Researcher: The target is an HTH marR-type domain-containing protein.

Target sequence: MDFLLFYDSKKKGDTMTYLEKWFDFNRRQKEIESLLEETIAQQSEQSLTLKEFYLLYYLDLAEEKSLRQIDLPDKLHLSPSAVSRMVARLEAKNCGLLSRMCCHQDRRSSFICLTNDGQKTLASLQKTVEESLEAGLDFLI

Starting minibinder: SEEAEELRSMISEVIATGRRVLREIEEVLGDSEEGRELKEEVKLAFFAIYKALLRELLGVLAAEQ

Predicted structure:
Amino acid sequence: MDFLLFYDSKKKGDTMTYLEKWFDFNRRQKEIESLLEETIAQQSEQSLTLKEFYLLYYLDLAEEKSLRQIDLPDKLHLSPSAVSRMVARLEAKNCGLLSRMCCHQDRRSSFICLTNDGQKTLASLQKTVEESLEAGLDFLI
Amino acid sequence: SEEAEELRSMISEVIATGRRVLREIEEVLGDSEEGRELKEEVKLAFFAIYKALLRELLGVLAAEQ
């Protein structure tokens, strides 16, 4: 048993099965996500989750800093109900990072837009998040 | 704070240094098995150093709140 564990820890690259490569990648990717989750929660007054940070980021990149709520489940890999709860939390009066009260062309689609406070919150986190991703992608992946 | 700024500078330097070391290994050893093994060890070492520095920075920033 110890030899196989030692051998497995030394076995990299060419000799790994694809399932072993997948589990190794997934473990490393989860480590990066855990580090980001901790950093974002600690450095934001709202104790944001990683997915909430991603939503702010996607809104900041979007035209007019807005997206249709119906498009968010696929972008975030979340259920529609999870997205709805997330948007409600971030729009709440004590948070104010998002708003549904933005002007849009399609009245039947609920648009979500990034507020000024949302932009400030994103900006305050972005350098440290970028550095963590840089380190993770360059050194762990 | 001055301590936080020093830690941010150290973090940037660690990342830049890690990249430079990995490029040098690639230049000398390429895609050899020895090169891949050495790069893996170096990557893990630099990531560990980065994590330690990030934890220090987060601790300093928490104390300043």

Modeller: All the structures and outcomes here are computed predictions, and none is a measurement.

Researcher: The first mutant is K43M, in the binder's second helix, where the lysine rests against target F139. How does it fare?

Modeller: It ranks worse than the starting design. The methionine mutant cannot be placed confidently on the target, so there are no new contacts to interpret. The lost positive charge may matter.

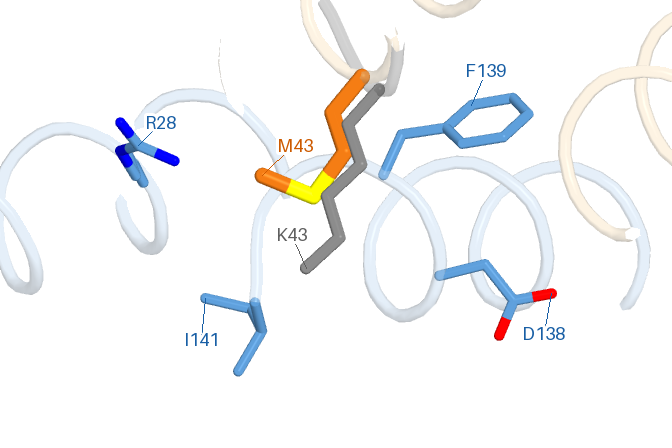
K43M near target R28, D138, F139 and I141, with the old side chain gray, the new one orange and target residues blue. Here and below, any dashes link polar atoms that lie close in one sampled model; only those that persist from model to model count as bonds in the text.

Researcher: Binder F46 also touches target F139. What does F46Y do?

Modeller: The ranking is essentially unchanged, so the starting design remains the running best. Tyrosine keeps the F139 contact, and its added hydroxyl finds no hydrogen-bond partner on the target.

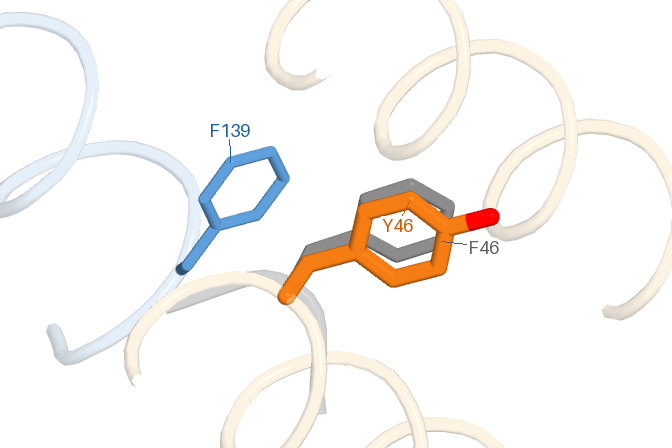
F46Y beside target F139.

Researcher: Next is K43R with F47W. K43 touches target F139, while F47 sits among target E31, L35, A135, G136, F139 and L140.

Modeller: This mutant outperforms the start in silico by a wide margin and becomes the running best. R43 keeps F139 and hydrogen-bonds to the backbone of target F139, L140 and I141 at the chain's end, despite the like charge of target R28 nearby. W47 keeps most of the old contacts, trades F139 for I32 and hydrogen-bonds to E31. Both side chains plausibly help by adding hydrogen bonds to their nonpolar contact, but the credit cannot be divided.

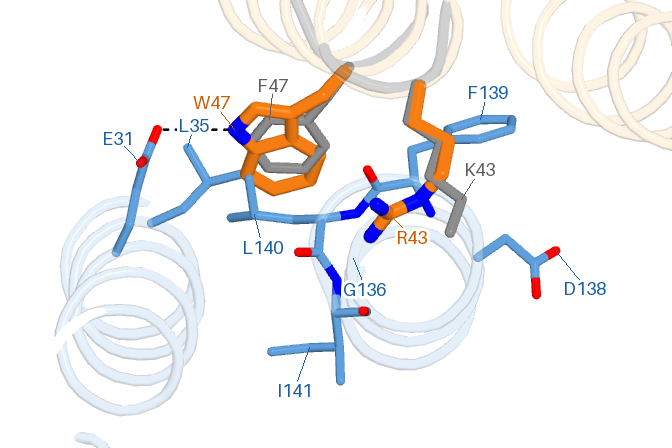
F47W and K43R near target E31, L35, G136 and D138 to I141, with the old binder laid onto the new pose.

Researcher: What about L44W with Y50M? Binder L44 only grazes target R28, F139 and L140. Y50 hydrogen-bonds to target S132 and lies against it and A135.

Modeller: The pair ranks level with the running best and is not kept. W44 spreads over target R27, R28, E31 and L140, while M50 gives up the hydrogen bonds and touches A135 and F139. The edits could each be neutral, or they could cancel.

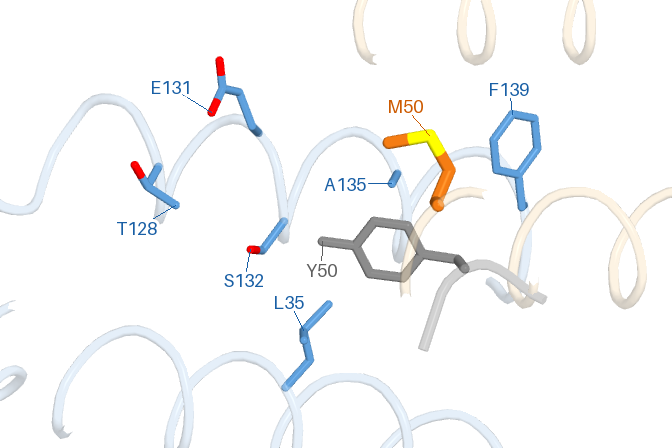
Y50M near target L35, S132, A135 and F139.

Researcher: Now I15L with K51R. I15, in the binder's first helix, contacts target E134, A135 and F139, and K51 forms a salt bridge with target E31.

Modeller: That combination underperforms in silico. The binder adopts a different pose, with L15 against G136 and F139, and R51 touching E31 without the salt bridge. Even conservative swaps change shape and reach, which may unsettle the fit, though either edit could be responsible.

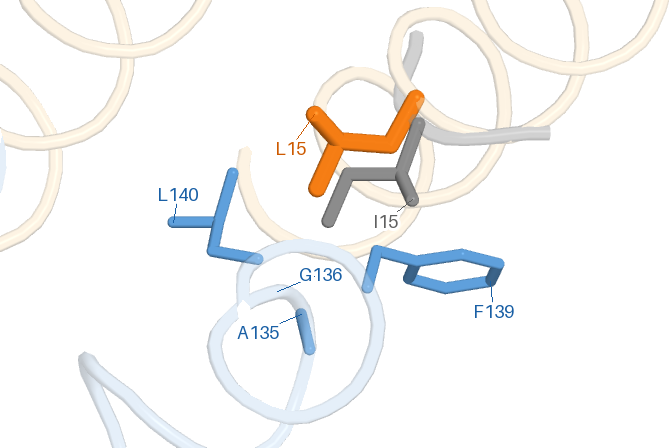
I15L near target A135, G136, F139 and L140, with the old binder laid onto the new pose.

Researcher: Toward the end of the second helix, L58 touches target T39 and Q43. How does L58F compare?

Modeller: It ranks worse than the running best. Phenylalanine keeps both contacts and adds Q42, so touching more residues is no guarantee of improvement. A bulky ring may suit this polar stretch of target helix poorly.

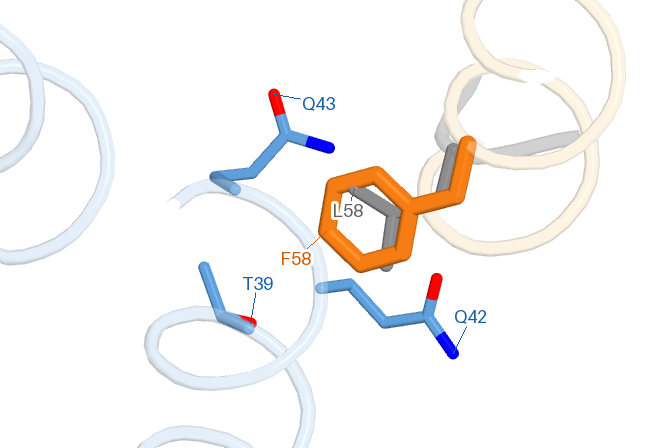
L58F beside target T39, Q42 and Q43.

Researcher: And Y50L by itself, replacing the tyrosine that touches target A135 and hydrogen-bonds to S132?

Modeller: It ranks better and is carried forward. L50 lies against A135 and F139. Binder W47 now reaches F139 too, and binder L54 moves from L35 to E131 and S132. A compact nonpolar side chain seems to serve this patch better than the tyrosine and its hydrogen bonds. Methionine touches the same target residues without a gain, but its pairing with L44W clouds that comparison.

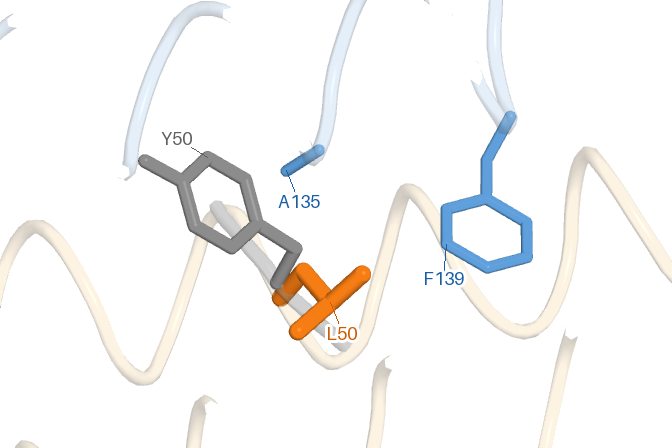
Y50L beside target A135 and F139, with the old binder laid onto the new pose.

Researcher: The next mutant combines I15Y and R43Y. I15 touches target E134 and F139, and R43 contacts F139 and hydrogen-bonds to the target's terminal backbone.

Modeller: It underperforms badly in silico, and no reliable binding arrangement emerges. Losing the arginine's hydrogen bonds or crowding position 15 could each explain that, but this mutant cannot separate them.

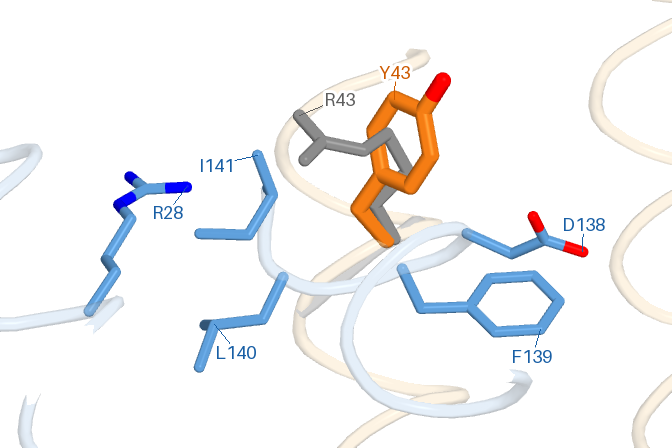
R43Y near target R28 and D138 to I141, with the mutant laid onto the earlier design's pose.

Researcher: Then take R43M alone. It removes those backbone hydrogen bonds, and also the like-charge pairing with target R28.

Modeller: The result ranks far worse. M43 touches R28, F139 and L140, but the pose shifts: binder R8 loses its hydrogen bond to T128, and binder I15 and R19 lose close contact with E134. Together with K43M, this suggests that position 43 needs a positively charged hydrogen-bond donor, and that nonpolar contact is no substitute.

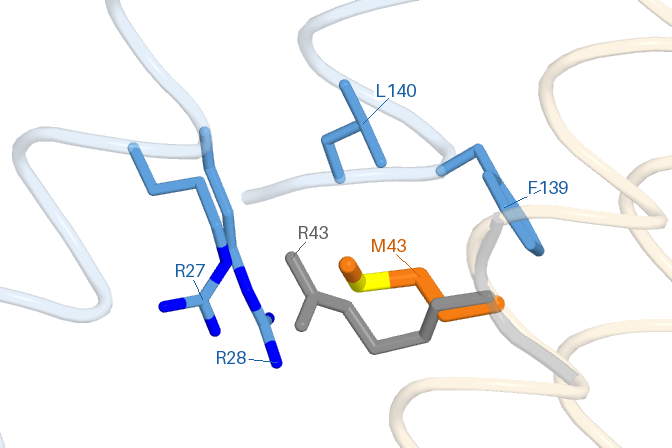
R43M near target R27, R28, F139 and L140, with the old binder laid onto the new pose.

Researcher: What happens with I15V, shortening the side chain that meets target E134 and F139?

Modeller: The ranking hardly moves, and isoleucine stays. Valine reaches the same residues, so the branched shape they share appears to be sufficient.

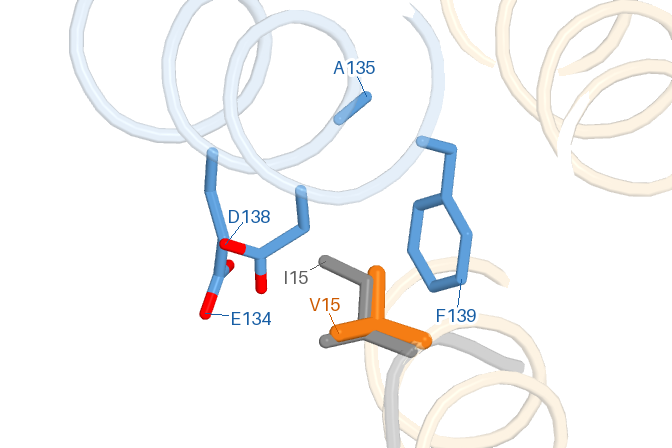
I15V near target E134, A135, D138 and F139.

Researcher: In the running best, binder L58 contacts target E38, T39 and Q43. What of L58V?

Modeller: Valine outperforms leucine in silico, giving a new running best. V58 sits against T39 and Q42. Elsewhere, binder R36 gains a salt bridge to target D14 and binder K51 meets L35, while W47 lets go of F139. Given the phenylalanine result, a smaller side chain here probably lets the helix settle more comfortably.

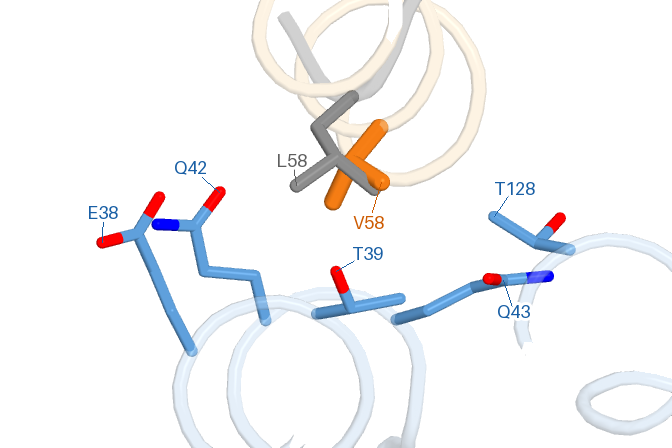
L58V near target E38, T39, Q42, Q43 and T128.

Researcher: One helical turn back, binder L54 touches target E131 and S132. How does L54I do?

Modeller: The two rank about equally, so leucine is retained. I54 keeps S132 and exchanges E131 for L35, and binder A62 picks up target Q42. Either nonpolar shape seems acceptable.

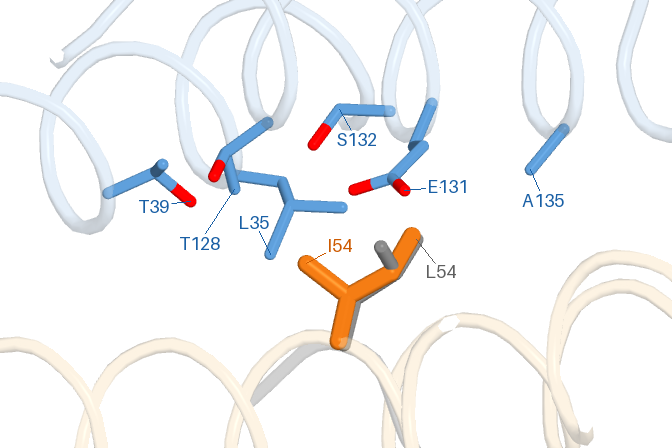
L54I near target L35, T39, E131 and S132.

Researcher: Next is R8L, in the first helix. The arginine hydrogen-bonds to target T128, forms a salt bridge with E131 and lies against the like-charged K127.

Modeller: This mutant ranks far worse, and its position on the target becomes uncertain. Leucine can make neither the hydrogen bond nor the salt bridge, which likely outweigh any repulsion from K127.

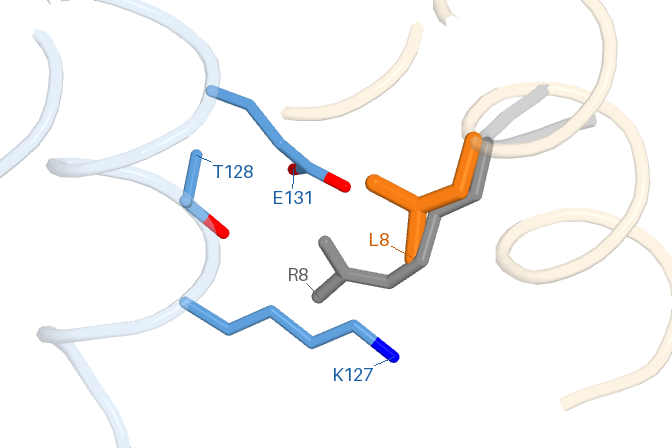
R8L near target K127, T128 and E131, with the mutant laid onto the earlier design's pose.

Researcher: What about L54D with V58L? L54 rests on target E131 and S132, and V58 on T39 and Q42.

Modeller: Together they underperform heavily in silico. D54 hydrogen-bonds to S132, and L58 touches T39 and makes a backbone hydrogen bond to Q42. However, binder K51 loses L35, and binder Q65 loses a hydrogen bond to the Q43 backbone. Restoring leucine undoes an earlier gain, and aspartate probably adds a cost by replacing nonpolar contact with a negative charge near E131.

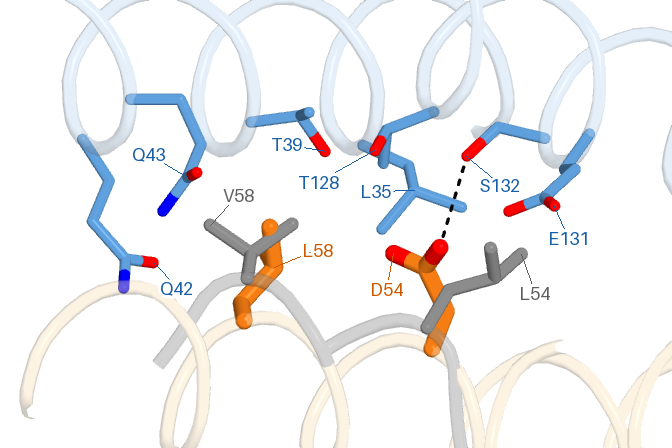
V58L and L54D near target L35, T39, Q42, Q43, E131 and S132.

Researcher: Now G18M with L57G. Binder G18 only brushes target F139, and L57 makes slight contact with target T128 and E131.

Modeller: The mutant ranks far below the running best and yields no trustworthy model of the complex. Methionine may crowd F139, and glycine may weaken the second helix, but neither effect is isolated.

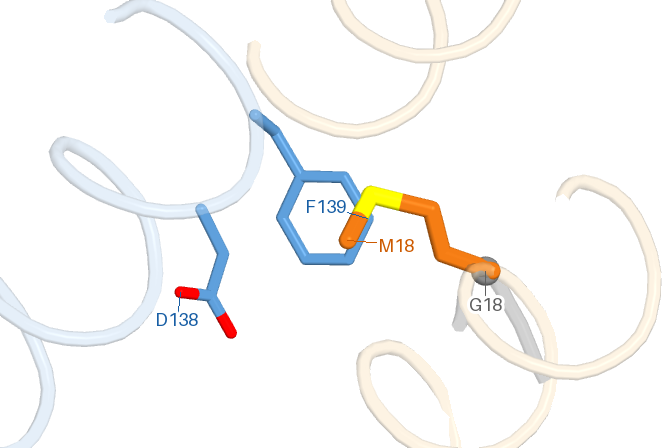
G18M near target D138 and F139, with the mutant laid onto the earlier design's pose.

Researcher: And G18I alone, at that same glycine facing target F139?

Modeller: It also ranks far worse. I18 does contact F139, while binder R19 shifts its close contact from E134 to F139. The glycine may be leaving room that the target's ring needs, although the contacts alone do not explain so large a drop.

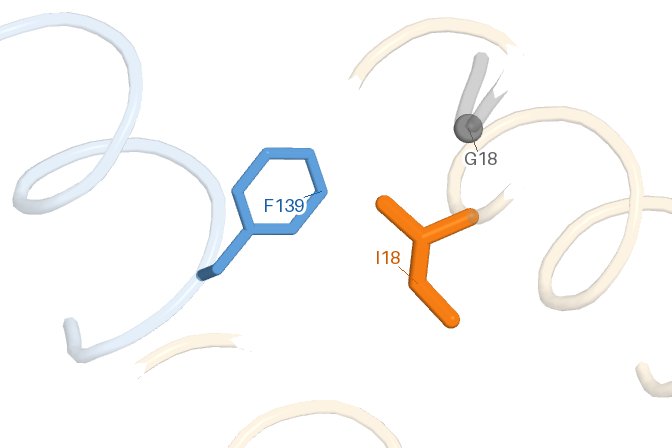
G18I beside target F139.

Researcher: Which design comes out best overall?

Modeller: The one carrying K43R, F47W, Y50L and L58V. It ranks far better than the start, and its interface is predicted with confidence.

Final sequence: SEEAEELRSMISEVIATGRRVLREIEEVLGDSEEGRELKEEVRLAFWAILKALLRELVGVLAAEQ

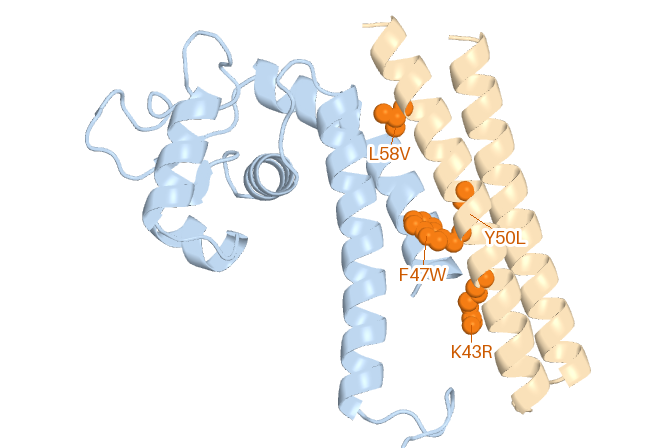
The final complex, with the target pale blue, the binder pale orange and side chains that differ from the start as orange spheres.

Researcher: So what does this target want from a binder?

Modeller: The predictions favor a nonpolar center around target F139, formed by binder I15, L22, F46 and L50, with glycine left at 18. Beside it, W47 covers target L35, A135, G136 and L140 and hydrogen-bonds to E31, though its benefit is only seen together with K43R. Leucine is preferred to tyrosine at 50, leucine or isoleucine suits 54, and a small valine suits 58.

They also favor arginine at 8, for target T128 and E131, and at 43, beside F139. The terminal backbone hydrogen bonds of R43 are absent from the final model, so its exact role is less certain. Further salt bridges link binder R19 to target E134 and D138, R36 to D14, E40 to R28, K51 to E31 and R55 to E38, though none is tested alone. The predictions argue against nonpolar replacements at 8 or 43, bulk at 18 or 58, and probably a negative charge at 54.